# Mutating an antibody Fv against a nuclear transport factor 2 family protein

The target was a bacterial nuclear transport factor 2 family protein.

Target sequence: MPIDPLATWHQLLETRNVAGLDALLAPEAVFHSPVVHTPQVGRPVTKMYLAAAFAVFGNESFRYVRELRGPRDAVLEFELEIEGISVNGVDMIKWNDAGQITEFKVMLRPLKAVNLIHQKMGAMLQAGR

Starting Fv: VH: QVQLVQSGAEVKKPGASVKVSCKASGYTSDNYILEWVRQAPRQGLEWMGEILIAFDSIRLNQKFKDRVTMTRDTSTSTVYMELSSLRSEDTAVYYCARGDLPTHGNYWGQGTLVTVSS VL: DIVMTQTPLSLSVTPGQPASISCRSSQSVLRSDGKNALYWYLHKPGQPPQLLIYEASNRASGVPDRFSGSGSGTDFTLKISRVEAEDVGVYYCMQVGEVPLTFGGGTKVEIK

Folding the sequences together gives this model.
Amino acid sequence: MPIDPLATWHQLLETRNVAGLDALLAPEAVFHSPVVHTPQVGRPVTKMYLAAAFAVFGNESFRYVRELRGPRDAVLEFELEIEGISVNGVDMIKWNDAGQITEFKVMLRPLKAVNLIHQKMGAMLQAGR
Amino acid sequence: QVQLVQSGAEVKKPGASVKVSCKASGYTSDNYILEWVRQAPRQGLEWMGEILIAFDSIRLNQKFKDRVTMTRDTSTSTVYMELSSLRSEDTAVYYCARGDLPTHGNYWGQGTLVTVSS
Amino acid sequence: DIVMTQTPLSLSVTPGQPASISCRSSQSVLRSDGKNALYWYLHKPGQPPQLLIYEASNRASGVPDRFSGSGSGTDFTLKISRVEAEDVGVYYCMQVGEVPLTFGGGTKVEIK
Repeated sequence: MPIDPLATWHQLLETRNVAGLDALLAPEAVFHSPVVHTPQVGRPVTKMYLAAAFAVFGNESFRYVRELRGPRDAVLEFELEIEGISVNGVDMIKWNDAGQITEFKVMLRPLKAVNLIHQKMGAMLQAGR
Repeated sequence: QVQLVQSGAEVKKPGASVKVSCKASGYTSDNYILEWVRQAPRQGLEWMGEILIAFDSIRLNQKFKDRVTMTRDTSTSTVYMELSSLRSEDTAVYYCARGDLPTHGNYWGQGTLVTVSS
Repeated sequence: DIVMTQTPLSLSVTPGQPASISCRSSQSVLRSDGKNALYWYLHKPGQPPQLLIYEASNRASGVPDRFSGSGSGTDFTLKISRVEAEDVGVYYCMQVGEVPLTFGGGTKVEIK
């Protein structure tokens, strides 16, 4: 039975386990930022983005509020509050037959949330390289 | 292939400012770090700071914090570094360098000589 | 600031012979993800600096396999298995683990 990549993702997010991302991400993983147009190709940069996201989105208010799941993909809608600003977004995730994530795409609303997250992600990405 | 082309050499007096440009050409991404590094005569390399382009996120060497400004013009794929209150010890070759995340300085500009003399 | 100390300050090498350059950091540059934030550059006369090694041991694209990097934490080594005339220049290590990013003082390599 293949390991369920969504179950693994939920566990890593809850525990802020950055090291666990190496096993979850495929070598060819691609990250799609809600702000940056160019896809970020490869496990190293995808891990960098997800690690930054753990720090930026990791607070008590974070919750997934909807899940749509197919055989090799899912859409997970989330909500949280950061600095008094409501954040609503989706994680769009694809995985391969080995249960490794090949695509992680994030979309956000509203504009105030996009701007706030952009600022915080930039700081985290620069600090973590 | 990415190429970085810097503006030409400059001669400045103490107290003035200089603005050096670094233009990217070839295949370009909107998500990379551009760093500025200088080399004074008979000295080693010194990191001045960097900008994460897509995020307009800047980190500076504390040594230059009050004197260095970095800006970008995404429409021309150009980054600017402005160094103010120039002193004779700021005479150096100034390089821009680009790193695609998560790596650093993989492509370098040709260098810009800035000479500060009275 | 993390101080990067390179030794020797200069090397004069017979063509075809090996060369070894040491770089020591004043504090560990090993990141929590297990990667060393340590880069090696070559600054040839008349050219901008050129990346040779990233993350202590990975050769950059197009760099000949006679160049190799090793080490972890605070002690790092760049080796050239057989020095060629085109290898002349000043070699720098750089730490990228903590702002400000800092270079070693350089090691000049020349052919005798």

All structures and effects on binding described here were computed, not measured.

## CDR-H2 and the light-chain loops

Trial 1 made the mutation H:S57R in CDR-H2 (H: and L: mark the heavy and light chains, each numbered sequentially; target residues have no prefix). The serine hydrogen-bonded to Q126 through both backbone and side chain. The variant was a far poorer predicted binder than the starting design, which remained the incumbent. It could not be placed reliably on the target, perhaps because arginine was too bulky to sit so near the helix bearing Q126.

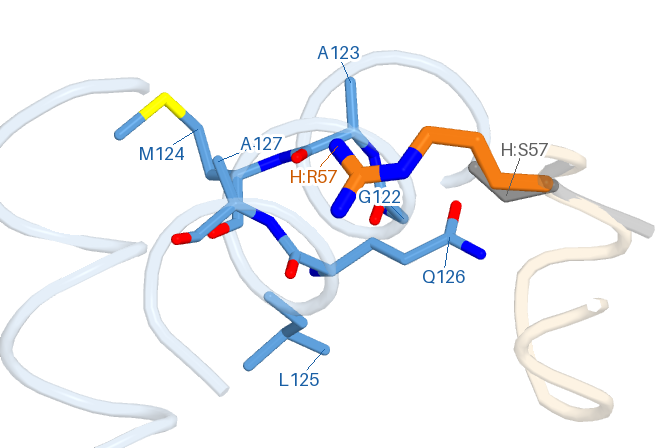
H:S57R near Q126, overlaid on the earlier pose, with the old side chain gray, the new one orange and target residues blue. Throughout, dashed lines are the polar contacts of just the one model drawn; some don't hold up in repeat predictions, and the text doesn't count them.

Trial 2 introduced L:V96Y in CDR-L3, where valine only grazed R129, the last residue of the target sequence. This gave a better predicted binder, which became the incumbent. The tyrosine lay against R129, H:E35 gained a salt bridge to that arginine, and H:I33 and H:L52 gained packing on Q126 and L125, respectively, although H:D30 and H:N31 lost contacts with the loop spanning V36 to Q40. The broad ring probably helped hold R129 near the heavy-chain carboxylate.

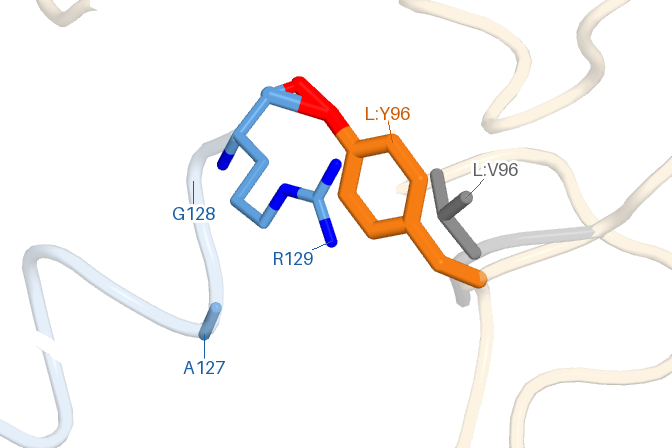
L:V96Y beside G128 and R129, with the old binder overlaid on the new pose.

Trial 3 combined H:D30T and H:L52S. The aspartate lay at the fringe of T38 and Q40, whereas the leucine covered G122, L125 and Q126. The pair made a far poorer predicted binder, with no dependable pose. Losing a hydrophobic cover for the helix was a plausible cause, but neither mutation was tested alone.

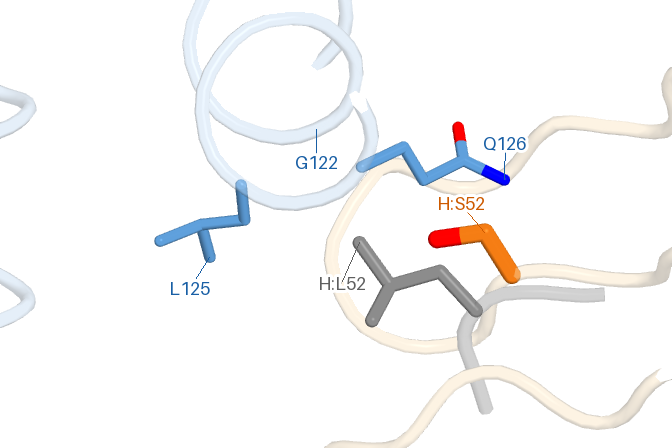
H:L52S against G122, L125 and Q126, overlaid on the earlier pose.

Trial 4 tested L:V29L, at a CDR-L1 position without sustained target contact. A better predicted binder resulted, and the leucine was carried forward. It made no lasting contact either, so the contacts left the gain unexplained.

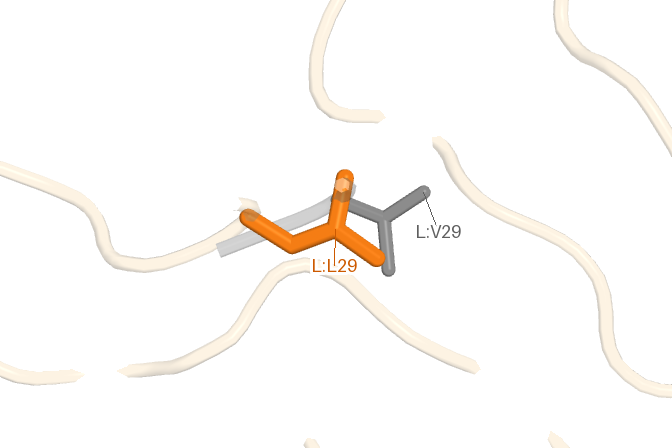
L:V29L, with no target residue close enough to be drawn.

## Where CDR-L3 meets CDR-H3

In trial 5, L:Y96S replaced the ring resting on R129 with a small polar side chain. The variant was a far poorer predicted binder. Serine scarcely reached R129, and although H:H104 and L:R31 formed new hydrogen bonds to that residue, the salt bridge and helix packing gained in trial 2 disappeared. The ring therefore seemed to support contacts beyond its own.

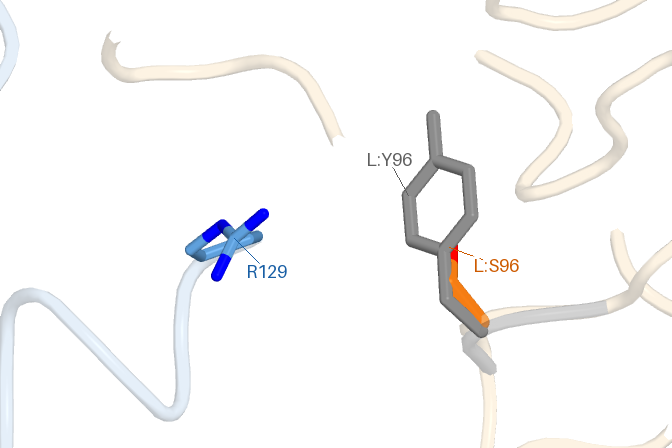
L:Y96S beside R129, with the old binder overlaid on the new pose.

Trial 6 made L:L101P, changing a CDR-L3 leucine that just brushed R129. This produced a far poorer predicted binder. Proline had no stable contact with the target. The H:E35 salt bridge and some packing on L125 and Q126 gave way to contacts with T38, Q40 and H118, suggesting that the target had shifted toward its starting arrangement.

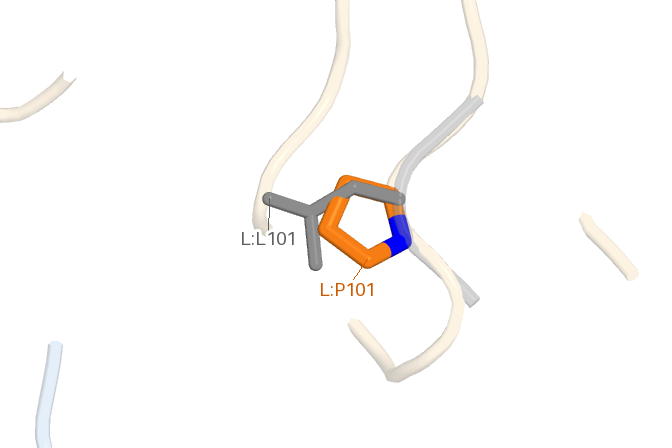
L:L101P, with the old binder overlaid on the new pose and no target residue near enough to show.

Trial 7 paired the same L:L101P with H:G99L, at a CDR-H3 glycine that had no steady partner on the target. Together they yielded a better predicted binder, and both entered the incumbent. H:L99 and H:H104 packed against R129, L:Y39 hydrogen-bonded to its backbone, and the positive H:R59 no longer sat close to it. Since the proline alone had been harmful, the comparison credited H:G99L in this background, probably for filling space beside the arginine. Whether the leucine needed the proline was not tested.

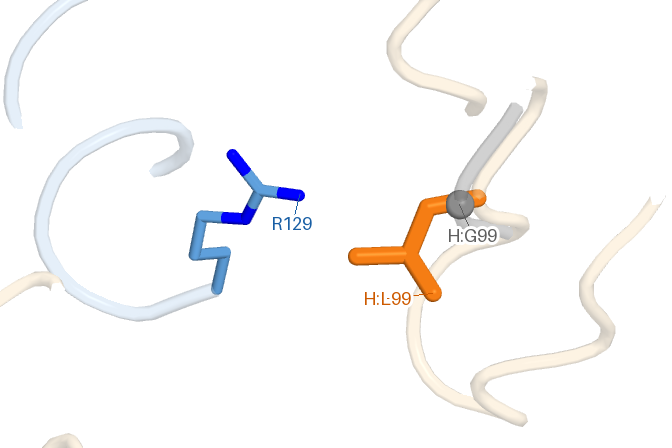
H:G99L beside R129.

## The residues around Q126 and R129

Trial 8 combined H:S57G and H:R59N, at a serine hydrogen-bonded to Q126 and an arginine packed against it. The result was a poorer predicted binder. Glycine kept the backbone hydrogen bond but lacked the hydroxyl for the second, and asparagine hardly reached Q126. Either loss could have loosened the hold on the glutamine.

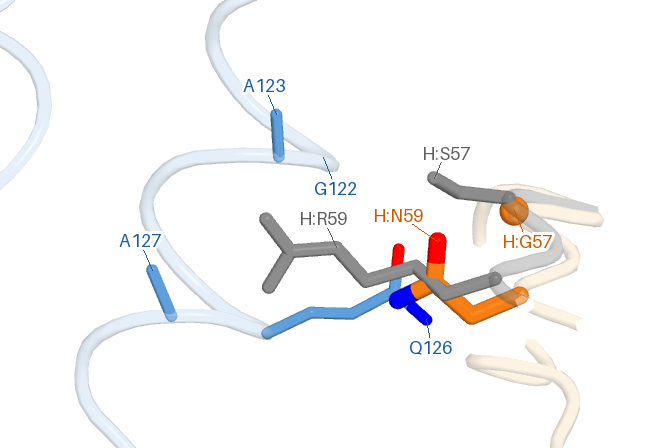
H:S57G and H:R59N near G122, A123, Q126 and A127.

Trial 9 applied H:L99G and L:Y96V, returning two side chains that packed against R129 to their starting identities. The double reversion was a far poorer predicted binder. Glycine lost the contact, valine kept only a trace, and H:R59 again approached the like charge of R129. The arginine had apparently lost two walls of its pocket, and a new hydrogen bond from the H:T103 backbone did not compensate.

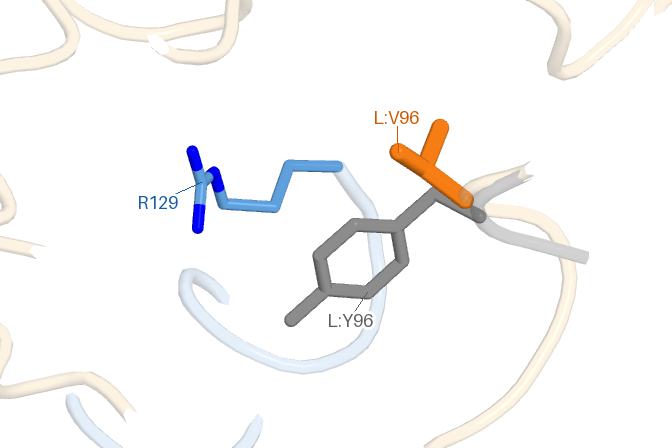
L:Y96V beside R129, with the old binder overlaid on the new pose.

Trial 10 tested H:E50S, at a glutamate that both hydrogen-bonded to Q126 and formed a salt bridge with R129. This single mutation gave a far poorer predicted binder. No convincing complex emerged, presumably because a short, neutral serine could neither span the two residues nor balance the arginine's charge.

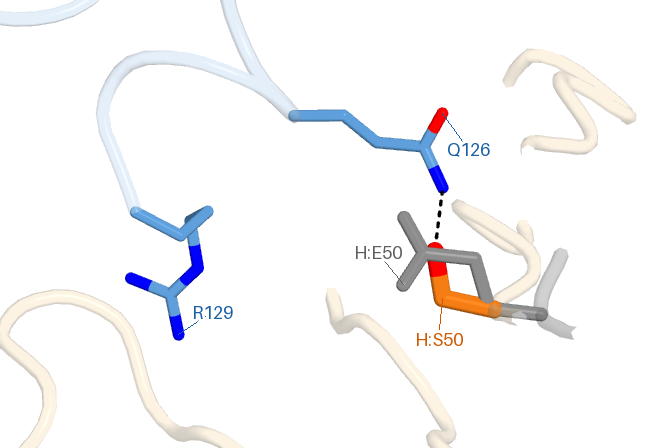
H:E50S near Q126 and R129.

In trial 11, L:Y96F removed the hydroxyl from the ring lying against R129. The variant was about as good a predicted binder as the incumbent, which kept its tyrosine. Phenylalanine preserved the ring's contact, while L:Y39 lost its packing on R129 and H:R59 came closer to that residue, bonding to the Q126 backbone. The ring thus appeared to matter more than the hydroxyl.

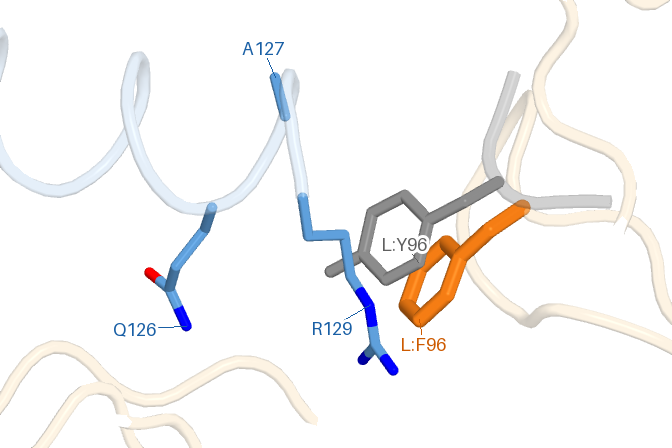
L:Y96F near Q126, A127 and R129.

Trial 12 exchanged the same tyrosine beside R129 for a positive side chain, through L:Y96R. A far poorer predicted binder resulted. The new arginine merely skimmed A127, and R129 lost its salt bridges to H:E35 and H:E50 along with its contact with H:I33. Repulsion between the arginines may have compounded the loss of the ring.

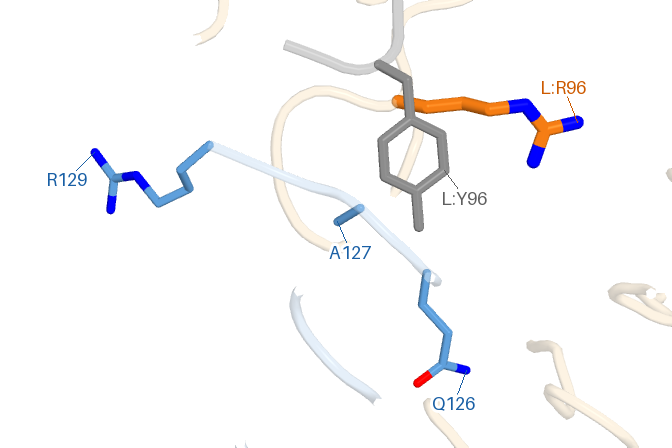
L:Y96R near Q126, A127 and R129.

Trial 13 made H:I33W in CDR-H1, where isoleucine touched both Q126 and R129. The tryptophan variant was a far poorer predicted binder, and its position on the target was uncertain. The large indole probably took up room that those two residues needed.

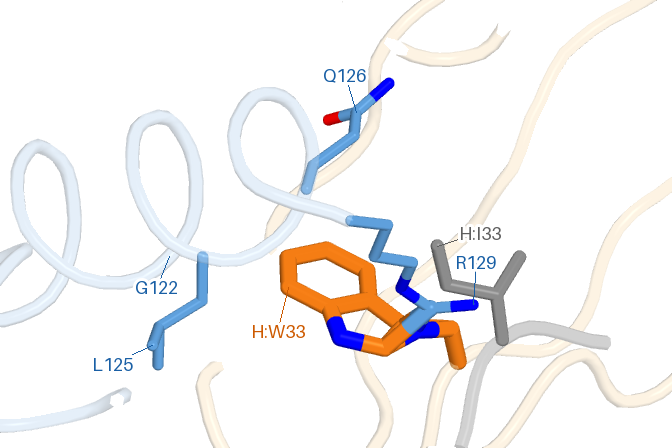
H:I33W near G122, L125, Q126 and R129.

Trial 14 joined H:T103D, at a CDR-H3 threonine without regular target contact, to L:Y96R, at the ring flanking R129. This was a far poorer predicted binder than the incumbent. The aspartate found no target partner. L:R96 packed against R129, putting like charges together, while H:E35, H:L99 and H:H104 lost contacts with it. An extra acid at this position evidently could not make up for replacing the ring with arginine.

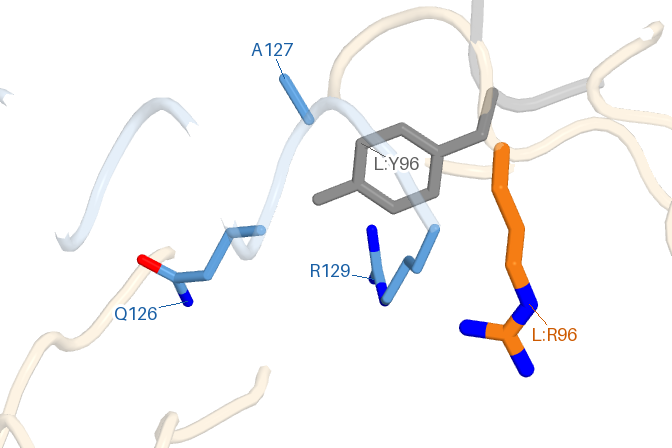
L:Y96R in the double mutant, near Q126, A127 and R129.

## The heavy chain along the target helices

Trial 15 combined H:I33Y, at the isoleucine touching Q126 and R129, with H:S57P, at the serine bonded to Q126. The combination was a far poorer predicted binder and had no trustworthy pose. Tyrosine may have crowded the site, as suspected for tryptophan, while proline lacked both a hydroxyl and a backbone NH. Their effects could not be separated.

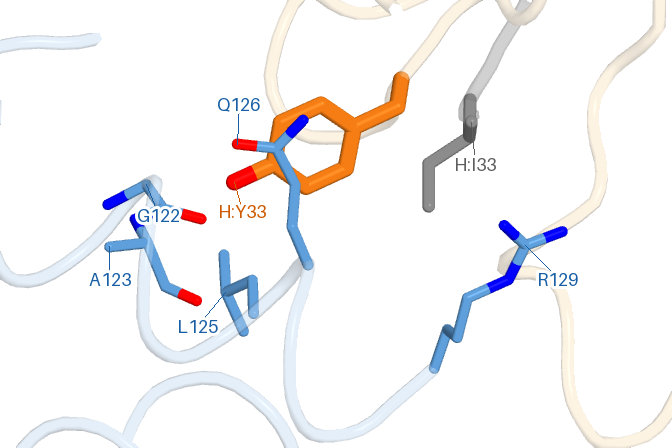
H:I33Y near L125, Q126 and R129, overlaid on the earlier pose.

Trial 16 introduced H:L52D and H:L101Q. The first leucine lay over G122, L125 and Q126, and the second against M48 and R129. These mutations made a far poorer predicted binder, for which no binding arrangement could be assigned with confidence. Both put polar groups where hydrocarbon had packed, and burying either was likely to be costly.

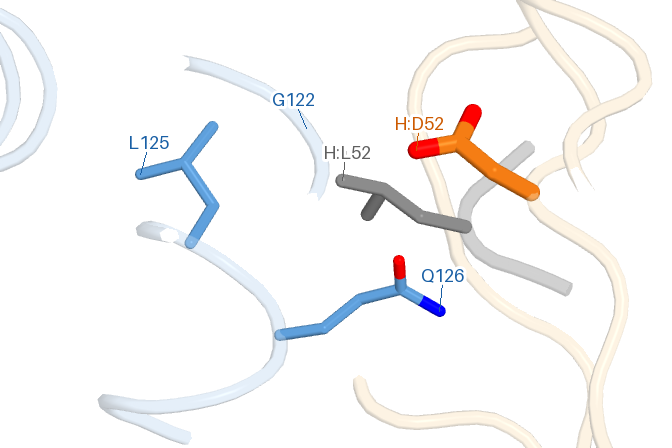
H:L52D against G122, L125 and Q126, overlaid on the earlier pose.

## The whole interface

The best design came from trial 7 and carried H:G99L, L:V29L, L:V96Y and L:L101P. It was a far better predicted binder than the starting Fv, and its interface was modelled with confidence.

Final Fv: VH: QVQLVQSGAEVKKPGASVKVSCKASGYTSDNYILEWVRQAPRQGLEWMGEILIAFDSIRLNQKFKDRVTMTRDTSTSTVYMELSSLRSEDTAVYYCARLDLPTHGNYWGQGTLVTVSS VL: DIVMTQTPLSLSVTPGQPASISCRSSQSLLRSDGKNALYWYLHKPGQPPQLLIYEASNRASGVPDRFSGSGSGTDFTLKISRVEAEDVGVYYCMQYGEVPPTFGGGTKVEIK

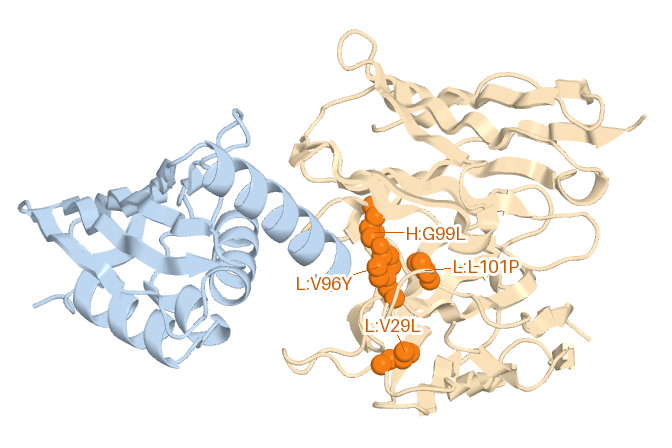
The final complex, with the target pale blue, the binder pale orange and the mutated side chains as orange spheres.

Above all, the predictions favored an acidic, well-packed pocket for R129. H:E35 and H:E50 supplied the charge, while leucine at H:99 and an aromatic ring at L:96, either tyrosine or phenylalanine, supplied walls. Q126 was best served by hydrogen bonds from H:E50 and the small H:S57, with H:I33 and H:R59 alongside. Hydrophobic H:L52 and H:F55 covered the same helix, H:L101 and H:P102 met the helix around M48, and H:N31 bonded to Q40 and Y49, although none of these five was tested alone. Leucine was also preferred at L:29, away from the target.

The predictions disfavored a small or positive side chain at L:96, loss of the acid at H:50, extra bulk at H:33 or H:57, and proline at L:101 without leucine at H:99. Less certainly, since the evidence came from paired mutations, they also argued against polar replacements for H:L52 and H:L101.